The target is the sarcosine oxidase gamma subunit from Methylovirgula sp. 4M-Z18: MTRSAAATCWSRSAHPTSSIQKELCCVSEMVKERSALALELRPGTFGKAAAEPGLIAVEITGVSLASVLAFKGREPDVAALVREKLGLDLPQAGKFVTDGAVSISWTGPGQWLVAIADMPAGRIEGHLGFLSGVAALSEQSDARGMVQLSGPRVRDVLAKGVMLDLHPRAFQTGDVAQTPIGGIGVQIAQIDDAPTYEISFARSFAGSIVHWLAESASEFGYRVDPARG

The starting design is a 79-residue minibinder: HHGRGHYRRNYRGWNRRDRRNFILWKMDRMEELLRMIMNLVKKAKNGKESPEEVAEQIEDILEVMVDNLEELIRFLEDQ

The predicted pose of the binder on its target:
């Protein structure tokens, strides 16, 4: 079945010439030309006025995503093929690996999310076709939104909703987890020691994520920079 | 949530919205797994994979689906 973002734009043709149809056509055009967060996370400065924002948010675009599930007993074959074809070792539990263009995040036993920068949408399943027979694949590129969060108060903001301990002793650069933020299922990864966190989530939750972020970061002030692809 | 992180809260303090979002999160995972199954069935239908191999592969995905549903059931029983 189609991705939730694409599916939510269309209804049966009950009113093909109504103002609702015109609105649906406009939304479809916006979705086709816009990122997951284009309507929700617009550049600007928000919340408490301060010389330095407590948090900086940047939408990440231009990334293709596929989930990978190794068949029983085939994880060593997946590891060998990934090393041969992508040049990366599969990450250990709770870790991700990256060479800058390709990232592989552990999402559960025998399960990973592969991210590839600068790949046209709809191509990643074919690109990972070398895994056919040893793993199941699912295209996720249009199903997810992605944002990076940083700034001097980023841990204070995340602590308001994240259900895991982000203290540096417990969560470090290279770590990834699947966890709720304010009830919303996300993947959270720490990508550097600043720290910078990368959050991904189902596209249908884009509004809820941005609302949570606004509520949680406003007391410190936050800035949204232009999306990066 | 494996690795170094651990839960800081449990589900009992969640409002209706948080509980609804958790259910939707687990159902999103179910849709993802079903899509994997649909892709495998297409391979068998198109002759790219034997039906016997595809059946075994689908069984592996079903095991993951059961695990996901068991988590959802435990969540609902805790309400």
């Amino acid at each position: 079945m189609t991705r939730s973002a694409a599916a939510t734009c269309w209804s049966r043709s009950a009113h093909p010439t109504s103002s609702i149809q015109k609105e649906l056509c406009c939304v479809s055009e916006m979705v086709k030309e816009r990122s997951a967060l284009a309507l929700e996370l617009r550049p600007g400065t928000f919340g408490k006025a301060a010389a330095e924002p407590g948090l900086i948010a940047v939408e990440i675009t231009g990334v293709s995503l596929a989930s990978v599930l190794a068949f029983k007993g085939r994880e060593p074959d997946v590891a060998a093929l990934v090393r041969e074809k992508l040049g990366l070792d599969l990450p250990q539990a709770g870790k991700f690996v990256t060479d800058g263009a390709v990232s592989i995040s552990w999402t559960g036993p025998g399960q990973w999310l592969v991210a590839i920068a600068d790949m046209p949408a709809g191509r990643i399943e074919g690109h990972l076709g070398f895994l056919s027979g040893v793993a199941a694949l699912s295209e996720q590129s249009d199903a997810r939104g992605m944002v990076q969060l940083s700034g001097p108060r980023v841990r204070d903001v995340l602590a308001k909703g994240v259900m895991l301990d982000l203290h540096p002793r417990a969560f470090q650069t290279g770590d990834v987890a699947q966890t709720p933020i304010g009830g919303i299922g996300v993947q959270i990864a720490q990508i550097d020691d600043a720290p910078t966190y990368e959050i991904s989530f189902a596209r249908s939750f884009a509004g809820s994520i941005v609302h949570w972020l606004a509520e949680s970061a406003s007391e410190f002030g936050y800035r949204v920079d232009p999306a990066r692809g | 949530h494996h690795g170094r992180g651990h839960y800081r809260r449990n589900y009992r303090g969640w409002n209706r919205r948080d509980r609804r979002n958790f259910i939707l999160w687990k159902m999103d995972r179910m849709e993802e797994l079903l899509r994997m199954i649909m892709n495998l069935v297409k391979k068998a239908k198109n002759g790219k994979e034997s039906p016997e191999e595809v059946a075994e592969q689908i069984e592996d995905i079903l095991e993951v689906m059961v695990d996901n549903l068991e988590e959802l059931i435990r969540f609902l029983e805790d309400q």

The binder has an N-terminal loop followed by two helices. Helix 1 runs across the target's strands and adjoining loops, from target P180, G183 and F205 at one end, past S67 and Q111, to the A136–S138 stretch at the other. Helix 2 lies by target L69, F71 and K72, while the binder's loop reaches target M163. Each candidate mutates the best design so far, called the parent. All structures and binding changes here are computed rather than measured.

Binding after R29M is predicted to be weaker. In the parent, R29 on helix 1 hydrogen-bonds to target Q111, whereas methionine finds no steady partner. Elsewhere, binder Y7 gains contact with target P180 and binder W25 loses target Q178. Methionine is long and flexible but cannot donate a hydrogen bond, so the missing link to Q111 is a likely cause. R29 stays.

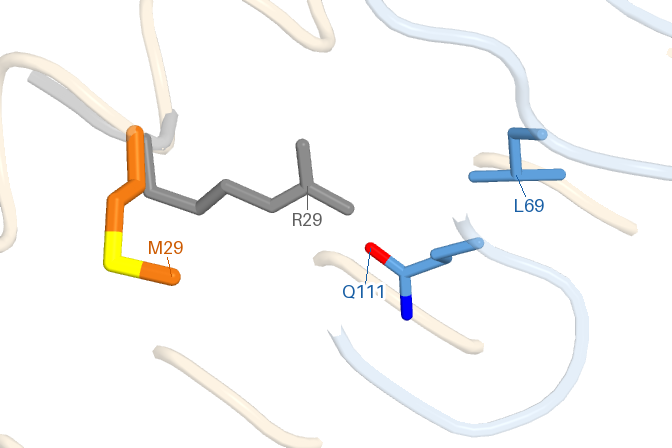
R29M is shown near target L69 and Q111, with the old side chain gray, the new one orange and target residues blue. Only one of the repeated predictions is pictured each time, with dashes for its possible hydrogen bonds; only those that persist from model to model count as bonds in the text.

The next candidate, D67E, is flagged as possibly neutral for predicted affinity. This helix 2 position makes no lasting contact with the target as either residue. The mutation keeps the charge and adds a methylene, apparently bringing nothing useful within reach. The parent is retained.

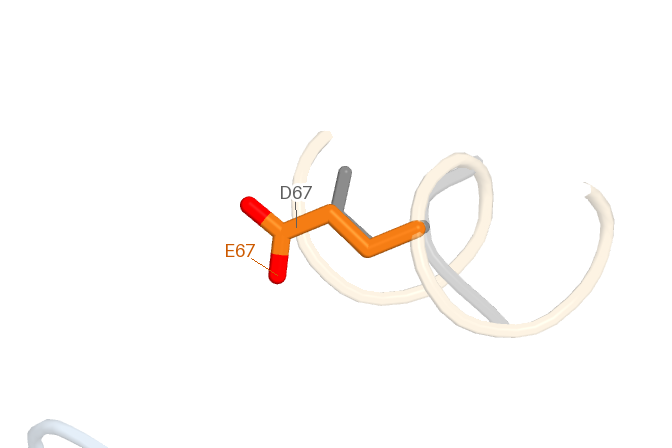
D67E is shown with no target residue close enough to draw.

In terms of binding the target, R9Q with E63Q is expected to leave the binder on par with the parent. Loop residue R9 gives up a faint contact with target M163, and E63 on helix 2 loses its salt bridge to target K72. Neither glutamine engages the target. Salt bridges can contribute little when water competes for the charges, which may apply here. Neither mutation is kept.

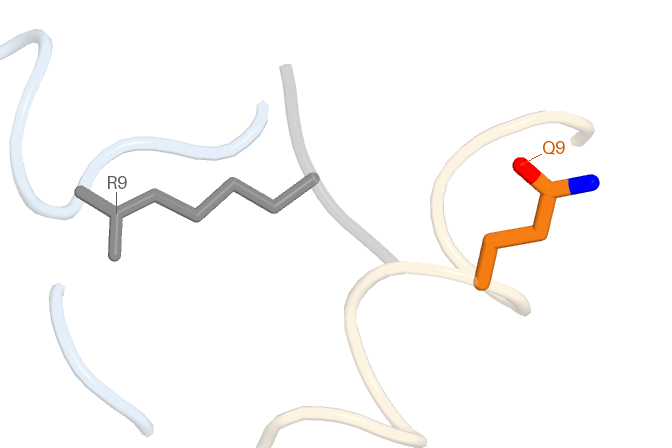
R9Q is shown with the old binder laid onto the new pose and no target residue in drawing range.

The binder is next changed by E63W, with no net effect on modelled binding. The salt bridge to target K72 disappears again, and tryptophan establishes no contact in its place. The pose shifts, and binder D18 picks up target G182. This single mutation suggests that the bridge is dispensable, although the shift could mask a cost. The parent stands.

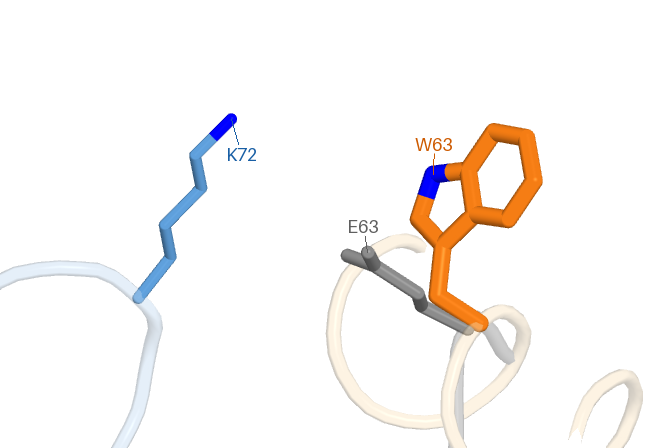
E63W is shown beside target K72.

Binding after D18Q and E32L, both on helix 1, is predicted to be about the same. Position 18 trades target G183 for neighbouring G182. Binder E32 hydrogen-bonds to target S67 and rests against Q140, and leucine keeps both neighbours through packing alone. Nonpolar contact may make up for the lost bond, but the paired mutations cannot be judged separately. Both are dropped.

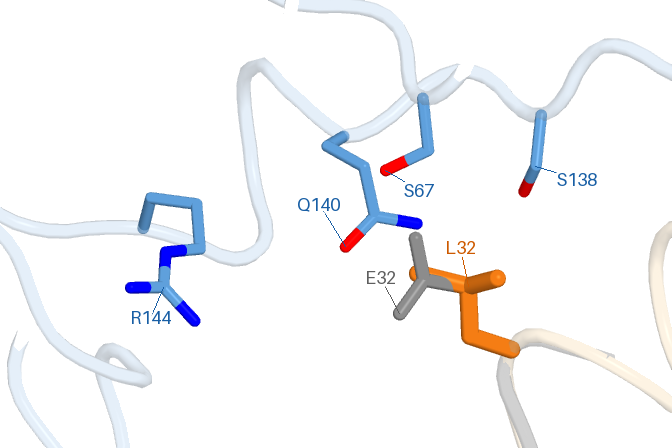
E32L is shown among target S67, S138, Q140 and R144.

For R4Q, the prediction flags possibly unchanged affinity. Neither arginine nor glutamine at this loop position holds on to the target. Binder R9 settles against target M163 and binder D18 against target G182, yet these added contacts bring no evident benefit. R4 remains.

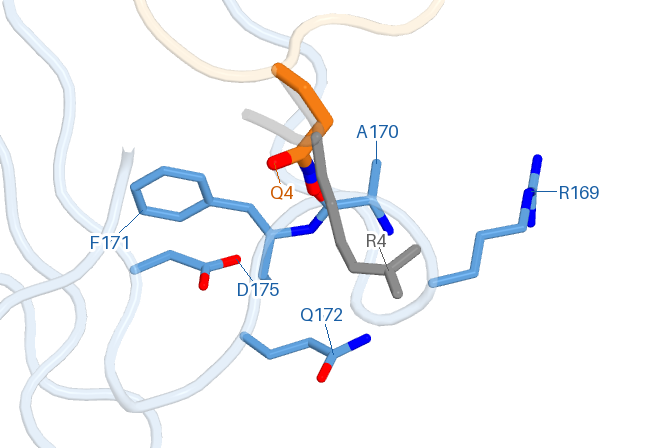
R4Q is shown with target R169, A170, F171, Q172 and D175.

As a partner for the target, the W25F candidate is predicted to be inferior to the parent. On helix 1, W25 spreads across target Q178, T179, P180 and G185, while phenylalanine reaches only G185. The broad indole seems to cover a surface that a single ring cannot span, so being aromatic is probably not enough. The tryptophan is kept.

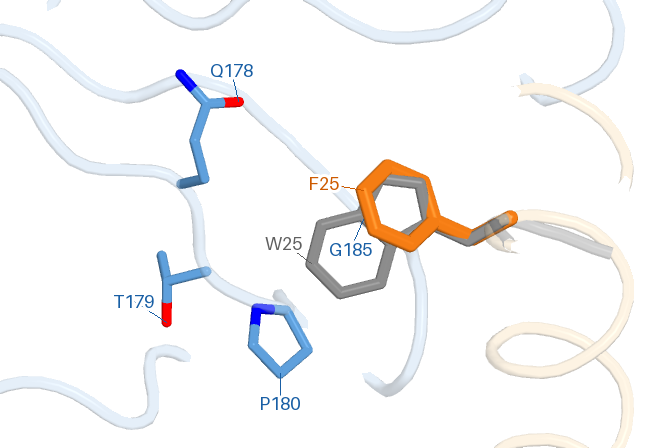
W25F is shown against target Q178, T179, P180 and G185.

Changing the binder by R35T has no net effect on computed binding. This helix 1 arginine only grazes target S138 and E139, and the shorter threonine still brushes S138. Binder W25 also loses target Q178 without apparent penalty, which suggests that this particular contact does not explain the results for R29M or W25F. The mutation is set aside.

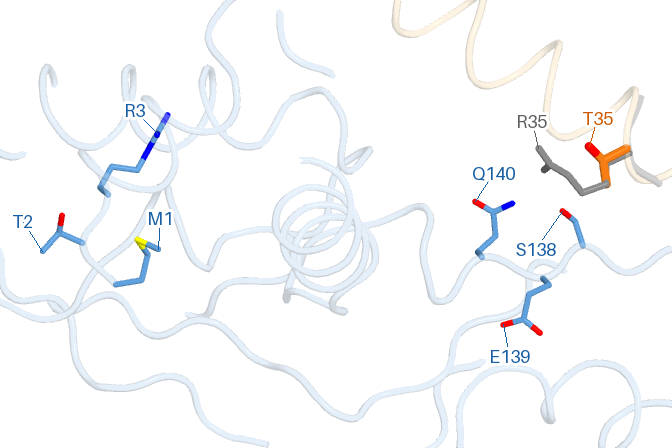
R35T is shown with target M1, T2, R3, S138, E139 and Q140.

Binding after H6E and R8I is expected to be much the same. In the binder's loop, H6 loses a glancing contact with target D165, and R8 loses its packing against target M163. Farther away, binder E32 gains contact with target S138 and a hydrogen bond to Q140, and binder I61 meets target F71. Meanwhile, binder M36 and E63 lose their links to target S67 and K72, respectively. These changes may cancel, or each may matter little. The parent is unchanged.

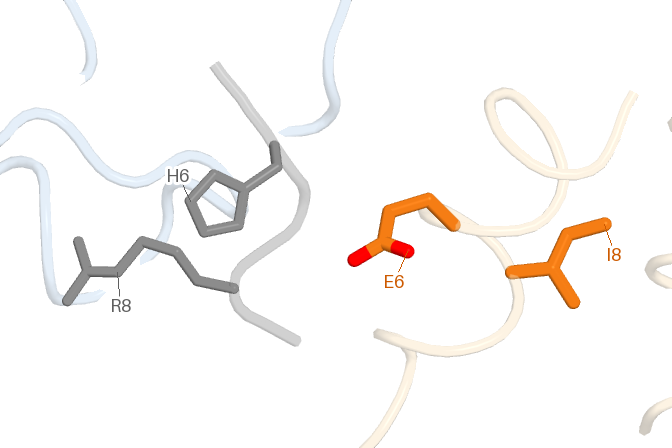
R8I and H6E are shown with the old binder laid onto the new pose and no target residue near enough to draw.

The pair Y7M and K43R is flagged for a possible gain in predicted affinity. Loop residue Y7 lies against target M163, a contact that methionine does not maintain. On helix 1, arginine preserves the hydrogen bond that K43 makes to target S132, and binder D18 gains target G182. Arginine offers more hydrogen-bonding geometries than lysine, but the contacts do not explain the gain, and neither mutation can be credited alone. Both are carried into the new parent.

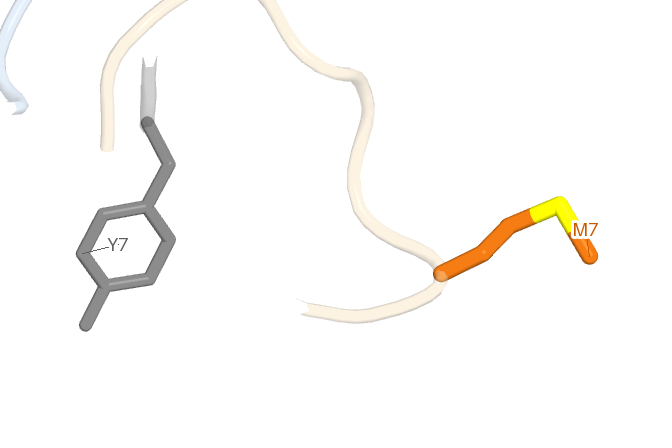
Y7M is shown with the old binder laid onto the new pose and no target residue within drawing distance.

For binding the target, H1S with H2G is predicted to put the binder level with its new parent. Both histidines, at the tip of the loop, only skim target D165, and their smaller replacements make no persistent contact. Such marginal interactions probably supply little binding energy. The histidines stay.

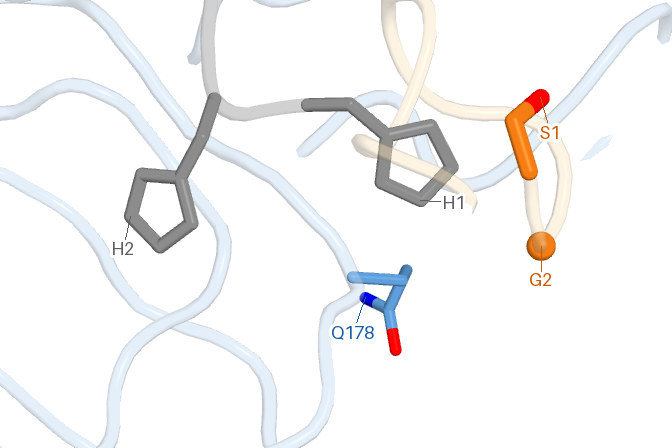
H2G and H1S are shown with target Q178, the old binder laid onto the new pose.

The binder next receives R17I and E63H, and no net change follows in modelled binding. In this parent, R17 on helix 1 hydrogen-bonds to target H211, which an isoleucine side chain cannot do. Histidine at position 63 gives up the salt bridge to target K72, and binder E32 loses the one it makes to target R144 in the parent. These polar links appear expendable in this combination. Neither mutation is adopted.

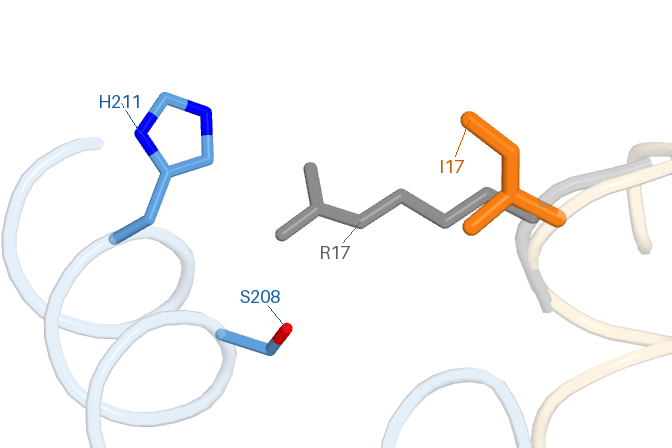
R17I is shown near target S208 and H211.

Binding after L33N and E63A is computed to be weaker. Position 33 on helix 1 makes only slight contact with target L69 before and after, while alanine removes the salt bridge to target K72. Other candidates lose that bridge without penalty, so its loss alone is an unconvincing explanation. Asparagine is more polar and less helix-friendly than leucine and might unsettle the binder's own structure, but neither mutation is tested alone. The parent is kept.

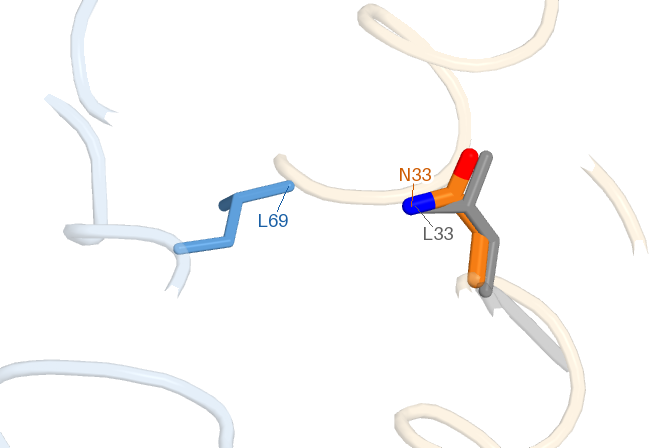
L33N is shown beside target L69.

With H1M and D28I, the flag is for possibly no change in predicted affinity. Position 1 loses its fleeting contact with target D165. On helix 1, D28 sits at the fringe of target A202, S204 and F205, whereas isoleucine nestles against A202 and F205, a sensible nonpolar match. Binder E32 gains target S138 and binder I61 gains target F71. However, E32 loses its bridge to target R144, and binder N39 its hydrogen bond to the target L137 backbone. The gains and losses may offset one another, and the pair is not retained.

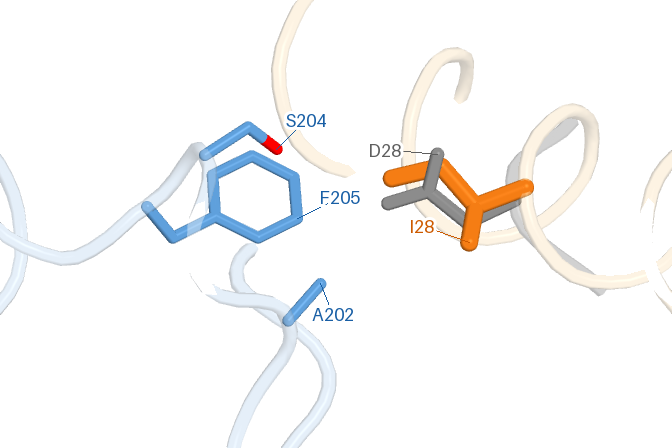
D28I is shown with target A202, S204 and F205.

In terms of binding the target, I61V is predicted to make the binder superior to the parent. I61 on helix 2 presses against target A136, which the smaller valine hardly reaches. Over on helix 1, the backbone of binder E32 gains a hydrogen bond to target S138, and binder R35 now rests on that same serine. One plausible reading is that trimming a carbon lets helix 1 sit more snugly on the target strand. I61V joins the parent.

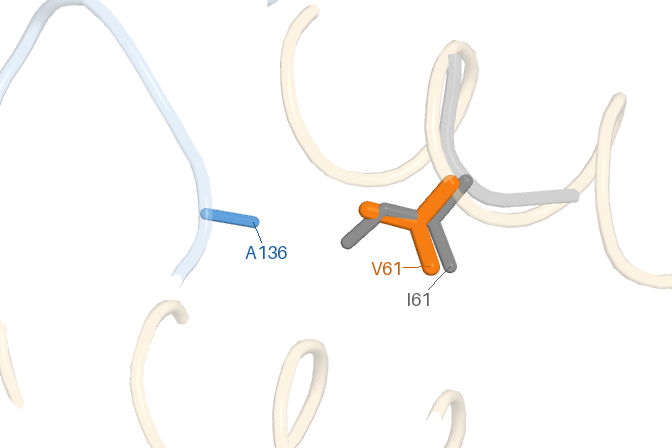
I61V is shown next to target A136.

The binder is changed by W25Y, and the predicted consequence is impaired binding. W25 in this parent covers target T179, P180 and G185, but tyrosine retains only G185. This mirrors the phenylalanine result, and the added hydroxyl apparently cannot stand in for the indole's larger surface. W25 stays.

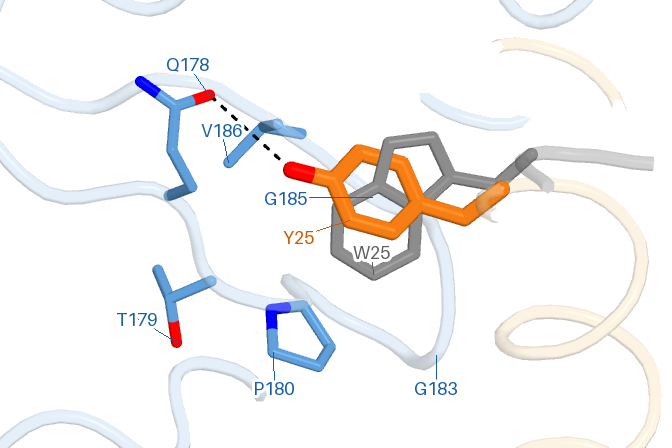
W25Y is shown with target Q178, T179, P180, G183, G185 and V186.

The best design overall carries Y7M, K43R and I61V, and has a confidently modelled interface with better predicted binding than the start: HHGRGHMRRNYRGWNRRDRRNFILWKMDRMEELLRMIMNLVKRAKNGKESPEEVAEQIEDVLEVMVDNLEELIRFLEDQ

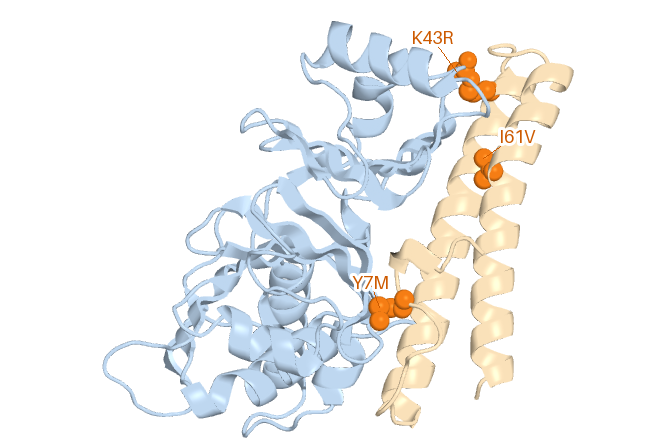
The final complex is shown with the target pale blue, the binder pale orange and the side chains changed by Y7M, K43R and I61V as orange spheres.

Against this target, the predictions favor an interface carried mainly by helix 1. The clearest preferences are tryptophan at binder position 25, spanning target T179, P180 and G185, and a long hydrogen-bond donor such as arginine at 29, reaching target Q111. On helix 2, they favor the smaller valine over isoleucine at 61, opposite target A136. Methionine at 7 and arginine at 43 are supported only as a pair.

Other binder positions look important in the model but are never mutated. Nonpolar M36 lies across target S67–L69 and A136–S138, L24 meets target F205, and L40 meets target F71, while N21 and N39 hydrogen-bond to the target backbone. There appears to be more freedom in much of the binder's early loop and at positions 35, 63 and 67, and position 32 accepts leucine alongside D18Q. The predictions argue against a smaller aromatic ring at 25, methionine at 29, and the combination of L33N with E63A.